Side-chain swaps in a minibinder against a bacterial four helix bundle protein

The starting design is a 91-residue minibinder that lays its helices 1 and 3 against a bacterial four helix bundle protein.

Target sequence: MIARSFRDLKVYQAARNAAGTIFVLSREFPVEERYSLTDQIRRSSRAIKAMIAEAWGRRRYRAVFVNKLDEALGEATETQSWLDDARDSGYVLPEQFDPLDSQYVSIGKMLSRMIDRADDFCKHSPATDYRGISRVEENDSTSEQSSNIDEFFA

Starting design: DDFDFDEEFKRNNRENLEILSIVRERYRKDSAARRADAARHGGHGSHHSSHHASSSGGRGSSPADAAAQEAEDRSFDRSVDRLEAWVMATM

Computed backbone of the complex, before any changes:
Amino acid sequence: MIARSFRDLKVYQAARNAAGTIFVLSREFPVEERYSLTDQIRRSSRAIKAMIAEAWGRRRYRAVFVNKLDEALGEATETQSWLDDARDSGYVLPEQFDPLDSQYVSIGKMLSRMIDRADDFCKHSPATDYRGISRVEENDSTSEQSSNIDEFFA
Amino acid sequence: DDFDFDEEFKRNNRENLEILSIVRERYRKDSAARRADAARHGGHGSHHSSHHASSSGGRGSSPADAAAQEAEDRSFDRSVDRLEAWVMATM
């Protein structure tokens, strides 16, 4: 109720939608790519949202939160690299490549903003709220605490 | 603040719908081409196996092959439909 889910994060939804688009698009890739480009791009695009979910679940540990989001950034650029291959090989049209590439730029910016605001995410961890660690914030139901990360949720 | 999360999110969603439209069109063309090709070659085996085409089992045009292709087409359509519905719901 007060606790938000990683599923409500804009960046999670953006990564999920982009990965789904990649999946549907890659069904048309040649069968000889099944265990190469297709496998790689599906793995990297899906890894982004999985790492976001993991960062969220372990956000009471600031270093883990930041490291997992940083890994997600790496997977986003890796997905862009695989998209380059798909375009260069003729598997995707410019009308598909350009907006997908732009989506991964957007996802990267969202991740960077979350990393910049890591302290705010760590302070609002449910584990912190439940265990009383830094949950001065459980008595701290100030609008500041809420509004500091509201822009990240859909 | 130089980055508007909501506008980027909405733009991404609109672009995803456009990509899916293109994917549907290409799939339909590719599926139609596969069916046309299978009809030609499956009934043909005429090169060296024309007389023994029965032994080649009418591979391209068998009812089982047609049913599998139809199931694949429906699976593809469901995948696109589900993603499209989700994207529209997250607007």
């Amino acid at each position: 109720m007060i606790a938000r889910s990683f599923r409500d994060l804009k960046v999670y939804q953006a990564a999920r939608n982009a990965a789904g688009t990649i999946f549907v698009l890659s069904r048309e890739f040649p069968v000889e790519e099944r265990y190469s480009l297709t496998d790689q791009i599906r793995r990297s695009s899906r890894a982004i949202k999985a790492m976001i979910a993991e960062a969220w679940g372990r956000r009471r540990y600031r270093a883990v939160f930041v490291n997992k989001l940083d890994e997600a950034l790496g997977e986003a650029t890796e997905t862009q690299s695989w998209l380059d291959d798909a375009r260069d090989s003729g598997y995707v049209l410019p009308e598909q490549f350009d907006p997908l590439d732009s989506q991964y730029v957007s996802i990267g910016k969202m991740l960077s903003r979350m990393i910049d605001r890591a302290d705010d995410f760590c302070k609002h961890s449910p584990a912190t709220d439940y265990r009383g660690i830094s949950r001065v914030e459980e008595n701290d139901s100030t609008s500041e605490q809420s509004s500091n990360i509201d822009e990240f949720f859909a | 603040d130089d980055f508007d999360f909501d506008e980027e999110f909405k733009r991404n969603n609109r672009e995803n719908l456009e990509i899916l439209s293109i994917v549907r069109e290409r799939y339909r063309k590719d599926s139609a081409a596969r069916r046309a090709d299978a009809a030609r070659h499956g009934g043909h085996g005429s090169h060296h196996s024309s007389h023994h085409a029965s032994s080649s089992g009418g591979r391209g045009s068998s009812p089982a092959d047609a049913a599998a292709q139809e199931a694949e087409d429906r699976s593809f359509d469901r995948s696109v439909d589900r993603l499209e519905a989700w994207v529209m719901a997250t607007m």

All structures and binding effects described here come from computation rather than measurement. Helix 1 makes most of the contacts, running from target K10 and M110, past T21 and Q103, to L25 and E28. Helix 3 lies alongside, following the target from Q13 to R27. Each candidate is made from the best design so far, called the baseline, and is compared with it.

1. The swap F5→P changes a residue early in helix 1, where the binder's phenylalanine rests against target K10, M110, R113 and F152. Predicted binding is about the same. Proline only grazes M110 and R113, while binder F3 gains a backbone hydrogen bond to R113, which may offset the lost packing. The baseline keeps F5.

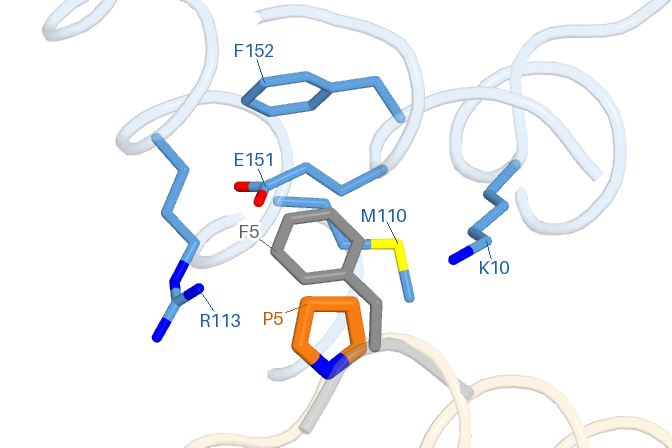
F5→P with target K10, M110, R113, E151 and F152; the old side chain is gray, the new one orange and the target's residues blue. These views use one predicted model apiece and draw its polar contacts as dashes; the text counts only contacts that most of the models share.

2. In helix 3, E72→Q removes the charge from a glutamate that just brushes target R27. The candidate is neither a better nor a poorer predicted binder, and is set aside. Glutamine finds no lasting contact, and there was probably little to lose.

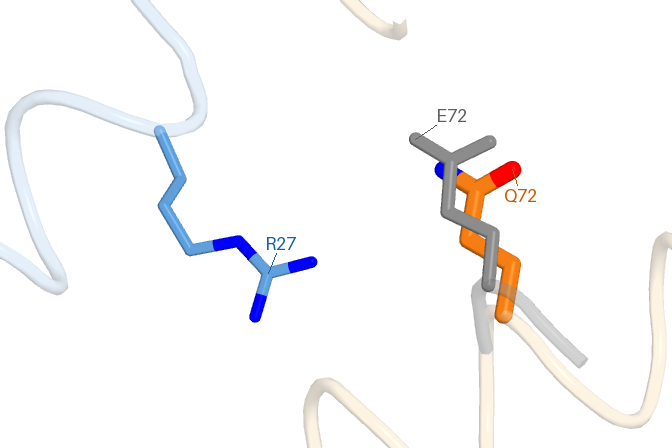
E72→Q, shown with target R27.

3. Binder F3, in the loop before helix 1, lies against target K109 and M110. With F3→L, predicted binding hardly moves, so F3 stays. Leucine touches K109 and R113 instead, suggesting that either hydrophobic side chain can settle on these long, flexible target residues.

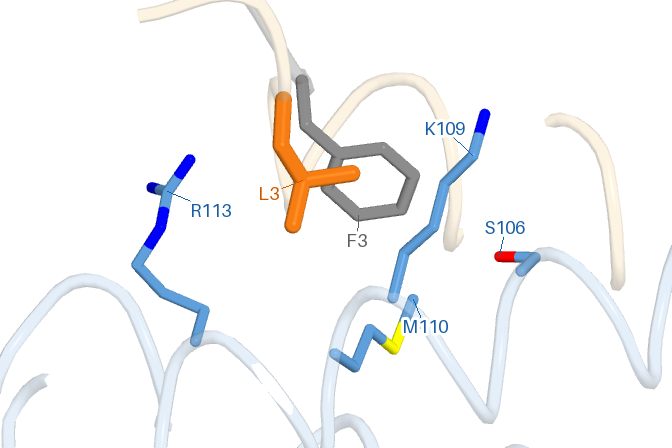
F3→L beside target S106, K109, M110 and R113.

4. D30→E lengthens a helix 1 acid that sits close to the like charge of target E28. There is no clear predicted gain or loss, and the baseline stands. Glutamate presumably preserves the repulsion. Elsewhere, binder F3 and T90 gain contacts with target R113 and Q13, respectively, while binder Y27 comes off E28.

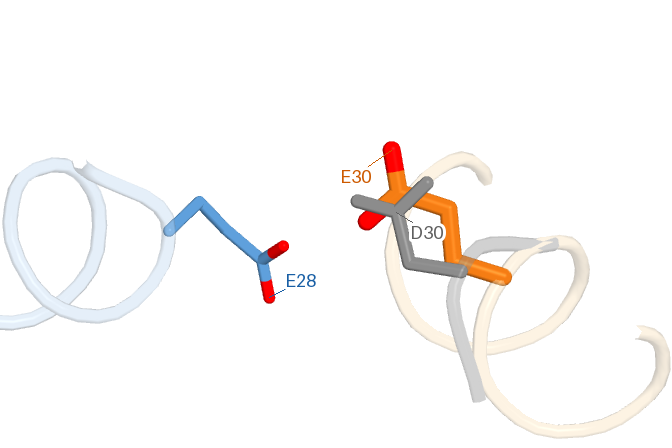
D30→E, shown with target E28.

5. E8→M replaces a helix 1 glutamate that only skims target S106 and M110. Predicted binding stays level, and E8 is retained. Methionine packs against both residues, but binder F3 loses its hold on M110, so one contact may simply replace another.

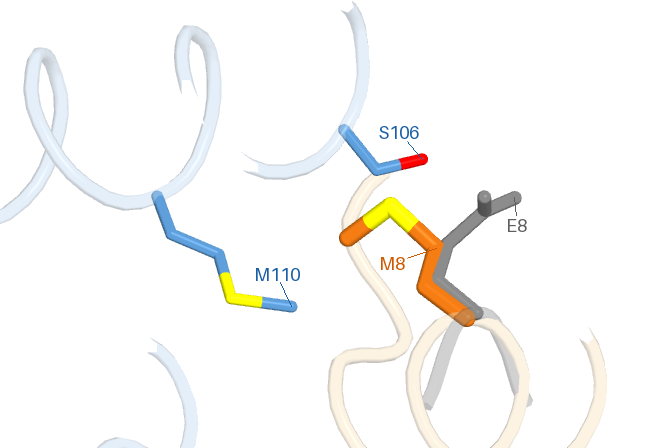
E8→M next to target S106 and M110.

6. R26→L removes a helix 1 arginine that hydrogen-bonds to the backbone of target Y91, in a loop. The result is a comparable predicted binder, which is not carried forward. Leucine leans on target L93, but binder I19, V23 and F76 lose packing with target Q96, L25 and R27, respectively. The changes appear to balance.

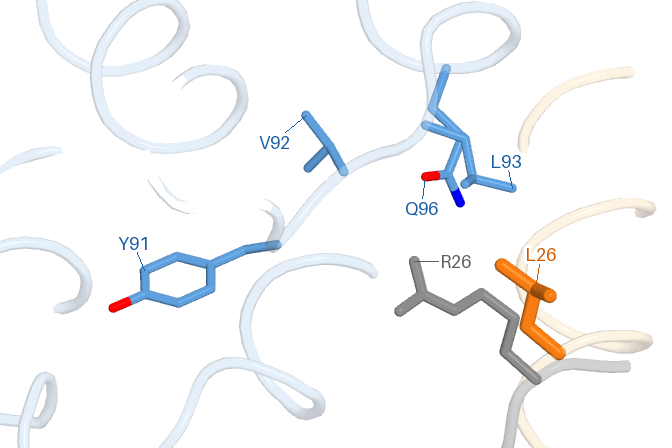
R26→L with target Y91, V92, L93 and Q96.

7. N12→M alters a helix 1 asparagine that rests on target Q103. This candidate is a better predicted binder and becomes the baseline. Methionine reaches target A14, S106 and M110 as well as Q103, and makes a backbone hydrogen bond to Q103. Binder F5 also picks up target E151, and binder R11 bonds to S106. A long, flexible, nonpolar side chain likely fills space between the target's helices that the short amide leaves open.

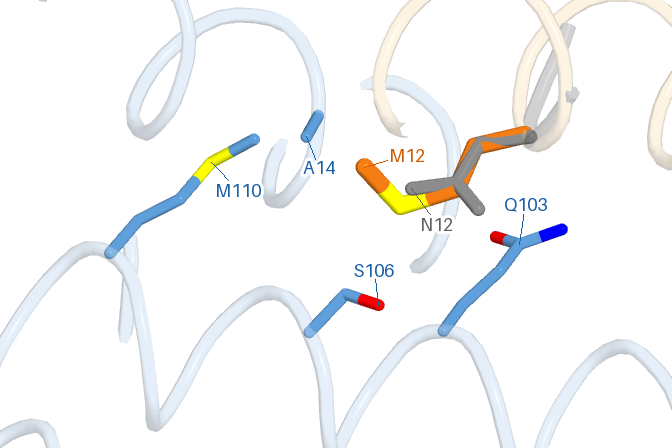
N12→M among target A14, Q103, S106 and M110.

8. Binder I19, in helix 1, nestles among target T21, Q96, P99 and L100. The swap I19→H leaves predicted binding much as it was, and I19 stays. Histidine gives up T21, keeps the other three and hydrogen-bonds to the Q96 backbone, while several contacts shift elsewhere. The new bond may make up for a less hydrophobic fit.

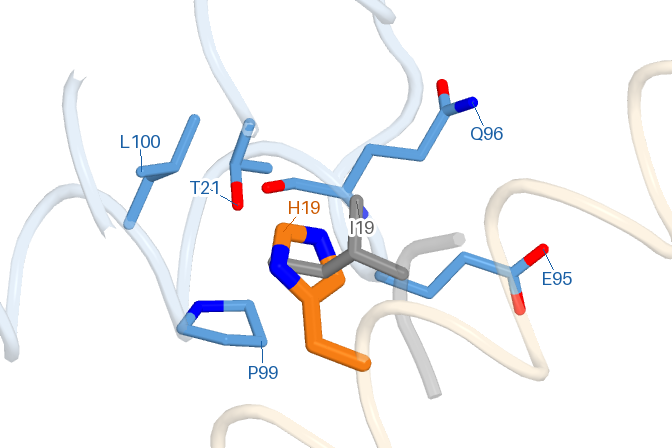
I19→H with target T21, E95, Q96, P99 and L100.

9. F5→L shrinks the binder phenylalanine that now touches target K10, M110, R113, E151 and F152. In predicted binding the candidate ties with the baseline, which remains in place. Leucine holds only M110 and F152, and binder R26 gains a bond to the target Y91 backbone. Together with the proline result, this suggests that the ring's broad contact adds little.

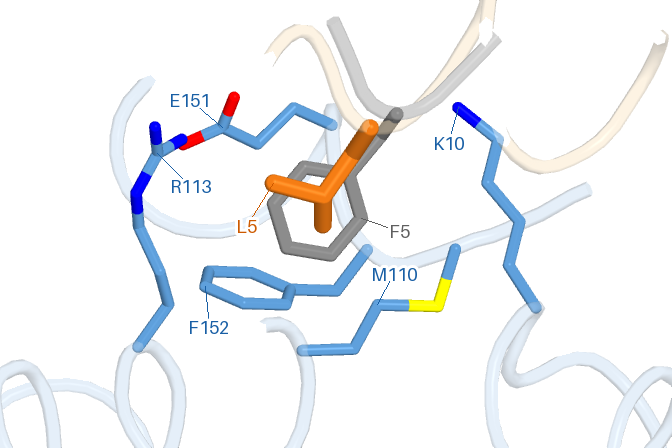
F5→L beside target K10, M110, R113, E151 and F152.

10. In helix 3, F76→A cuts back a ring that lies on target V24 and R27. The candidate is a poorer predicted binder and is dropped. Alanine scarcely reaches R27, and binder S79 loses its hydrogen bond to that arginine. Lost hydrophobic cover is the likely cause, apparently outweighing two favorable changes at target E28: a salt bridge from binder R26 and the departure of binder D30's like charge.

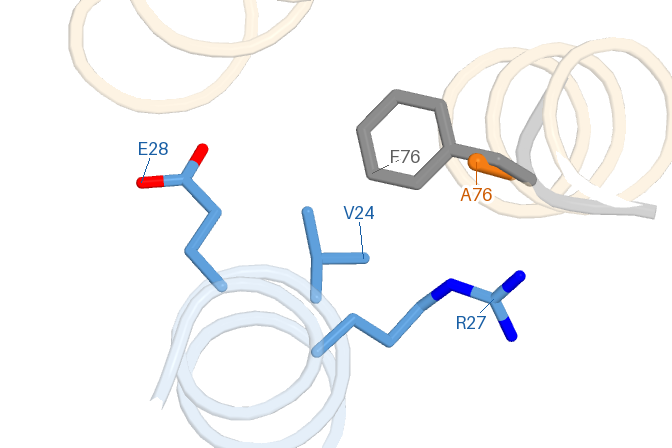
F76→A with target V24, R27 and E28.

11. Y27→R puts a positive charge in helix 1, where the binder's tyrosine leans on target E28. Predicted binding is essentially unchanged, so tyrosine stays. The arginine keeps the packing and forms a salt bridge with E28, as does binder R26, and binder D30 no longer sits near that acid. These favorable contacts do not explain the flat result, though salt bridges exposed to water often contribute little.

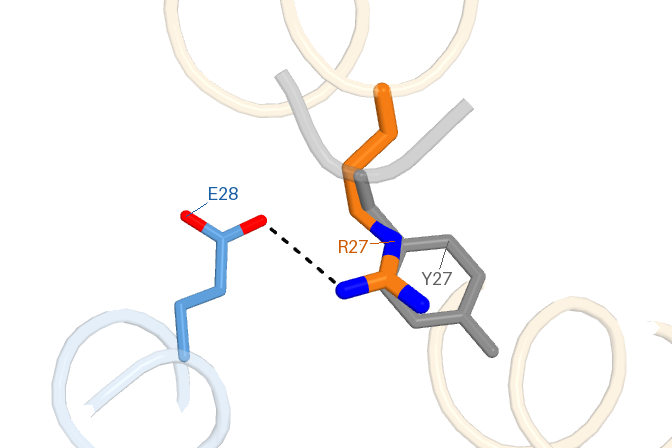
Y27→R, shown with target E28.

12. L83→Q places an amide in helix 3, where leucine covers target G20 and T21. The outcome is a predicted gain, and Q83 joins M12 in the baseline. Glutamine keeps both contacts, reaches target V24 as binder V23 leaves it, and hydrogen-bonds to target T21 and the backbone of target N17. Binder F76 also gains target E28. The amide probably suits this patch because it pairs with polar groups that leucine can only cover.

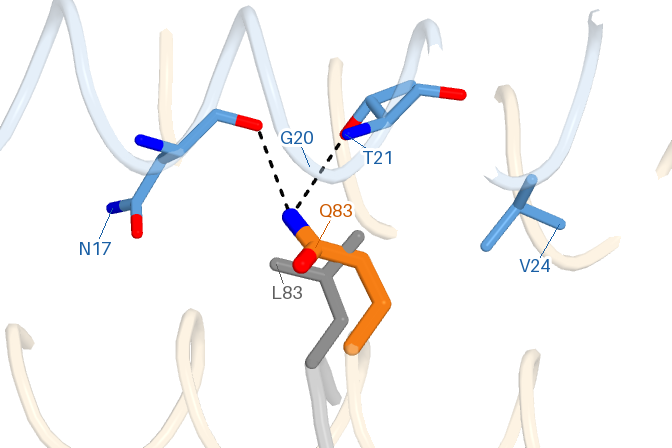
L83→Q among target N17, G20, T21 and V24.

13. I19→Y puts a large ring where the binder's isoleucine meets target T21, Q96, P99 and L100. A predicted loss follows, and I19 is kept. Tyrosine touches the same residues and, like histidine, bonds to the Q96 backbone. Farther away, binder E8 and F9 gain packing, while binder D1, F3 and R11 lose contacts with target R113, S106 and S102, respectively. The local contacts do not explain the loss. Since the smaller histidine is tolerated, though on an earlier baseline, tyrosine's bulk may be displacing the helix.

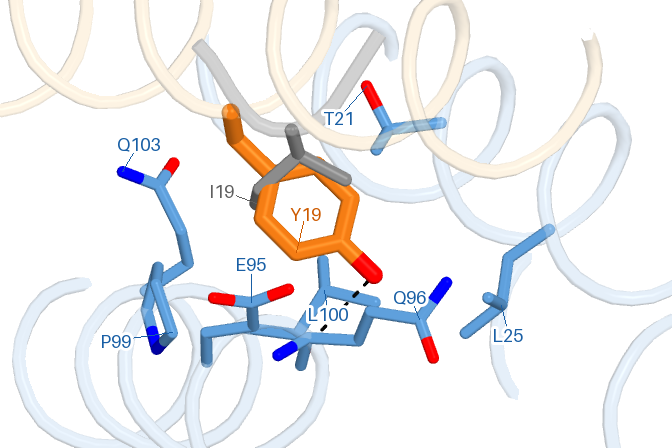
I19→Y with target T21, L25, E95, Q96, P99, L100 and Q103.

14. Binder F9, in helix 1, now sits against target K10, Q13 and A14. F9→L makes no appreciable difference to predicted binding and is not adopted. Leucine covers the same residues, so the ring seems dispensable. Binder M12 loses target M110, while binder E15 and N16 gain contacts with target Q103 and T21, respectively.

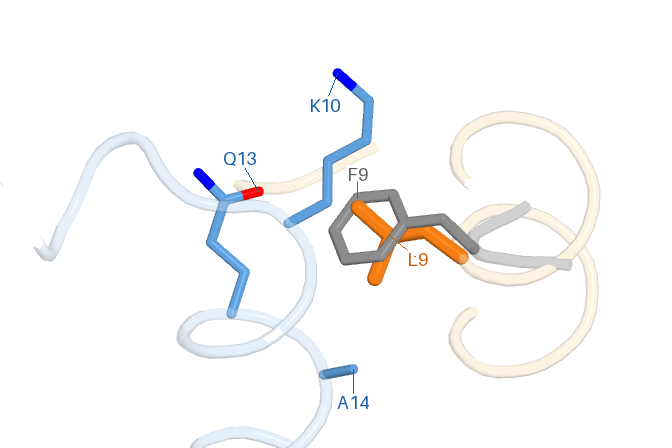
F9→L next to target K10, Q13 and A14.

15. D6→Q neutralizes a helix 1 aspartate that forms a salt bridge with target K10. The candidate is a similar predicted binder, and D6 remains. Glutamine hydrogen-bonds to K10, which may be an adequate substitute, although binder D1 also loses its salt bridge with target R113.

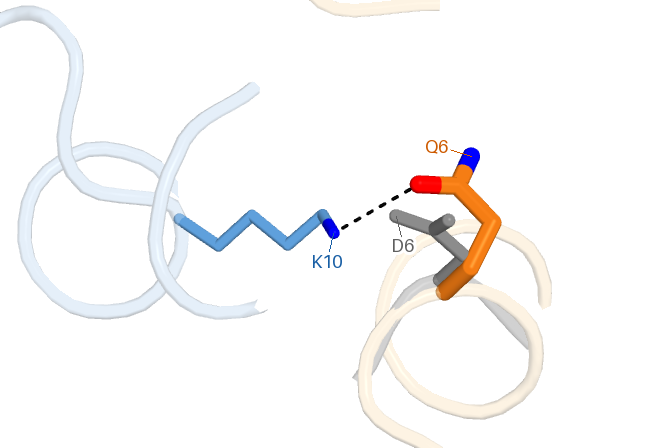
D6→Q, shown with target K10.

16. E72→D shortens the helix 3 glutamate, which in this baseline forms a salt bridge with target R27. Predicted binding holds steady, and the baseline is unchanged. Aspartate makes no stable contact, probably for lack of reach, and the bridge from binder D1 to target R113 also disappears. Neither ion pair seems to count for much.

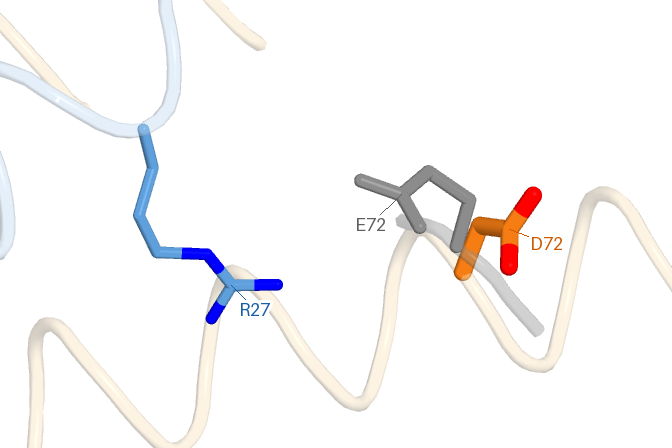
E72→D, shown with target R27.

The best design overall is candidate 12, which carries N12→M/L83→Q. It is a far better predicted binder than the starting design, and its interface is modelled with confidence.

Final design: DDFDFDEEFKRMNRENLEILSIVRERYRKDSAARRADAARHGGHGSHHSSHHASSSGGRGSSPADAAAQEAEDRSFDRSVDRQEAWVMATM

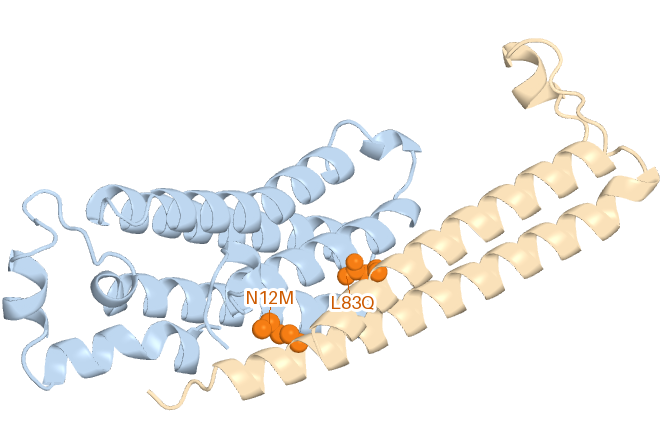
The whole final complex, with the target pale blue, the binder pale orange and the side chains changed by N12→M/L83→Q as orange spheres.

The predictions favor a binder that fits closely along the target's helical surfaces from A14 to R27 and from Q96 to M110. At binder position 12 they favor a long nonpolar side chain, methionine, spanning target A14, Q103, S106 and M110. At position 83 they favor glutamine, which packs while hydrogen-bonding to target T21 and the N17 backbone. Position 76 does better with a large hydrophobic side chain near target V24, R27 and E28, and position 19 with a medium-sized one, isoleucine or histidine, against target Q96, P99 and L100.

The swaps to avoid are those that strip position 76 down to alanine or enlarge position 19 to tyrosine. Binder positions 3, 5, 6, 8, 9, 26, 27, 30 and 72 tolerate the swaps tried, even when a salt bridge is made or broken. Against this target, predicted binding responds more to well-fitted packing and hydrogen bonds than to added charge pairs.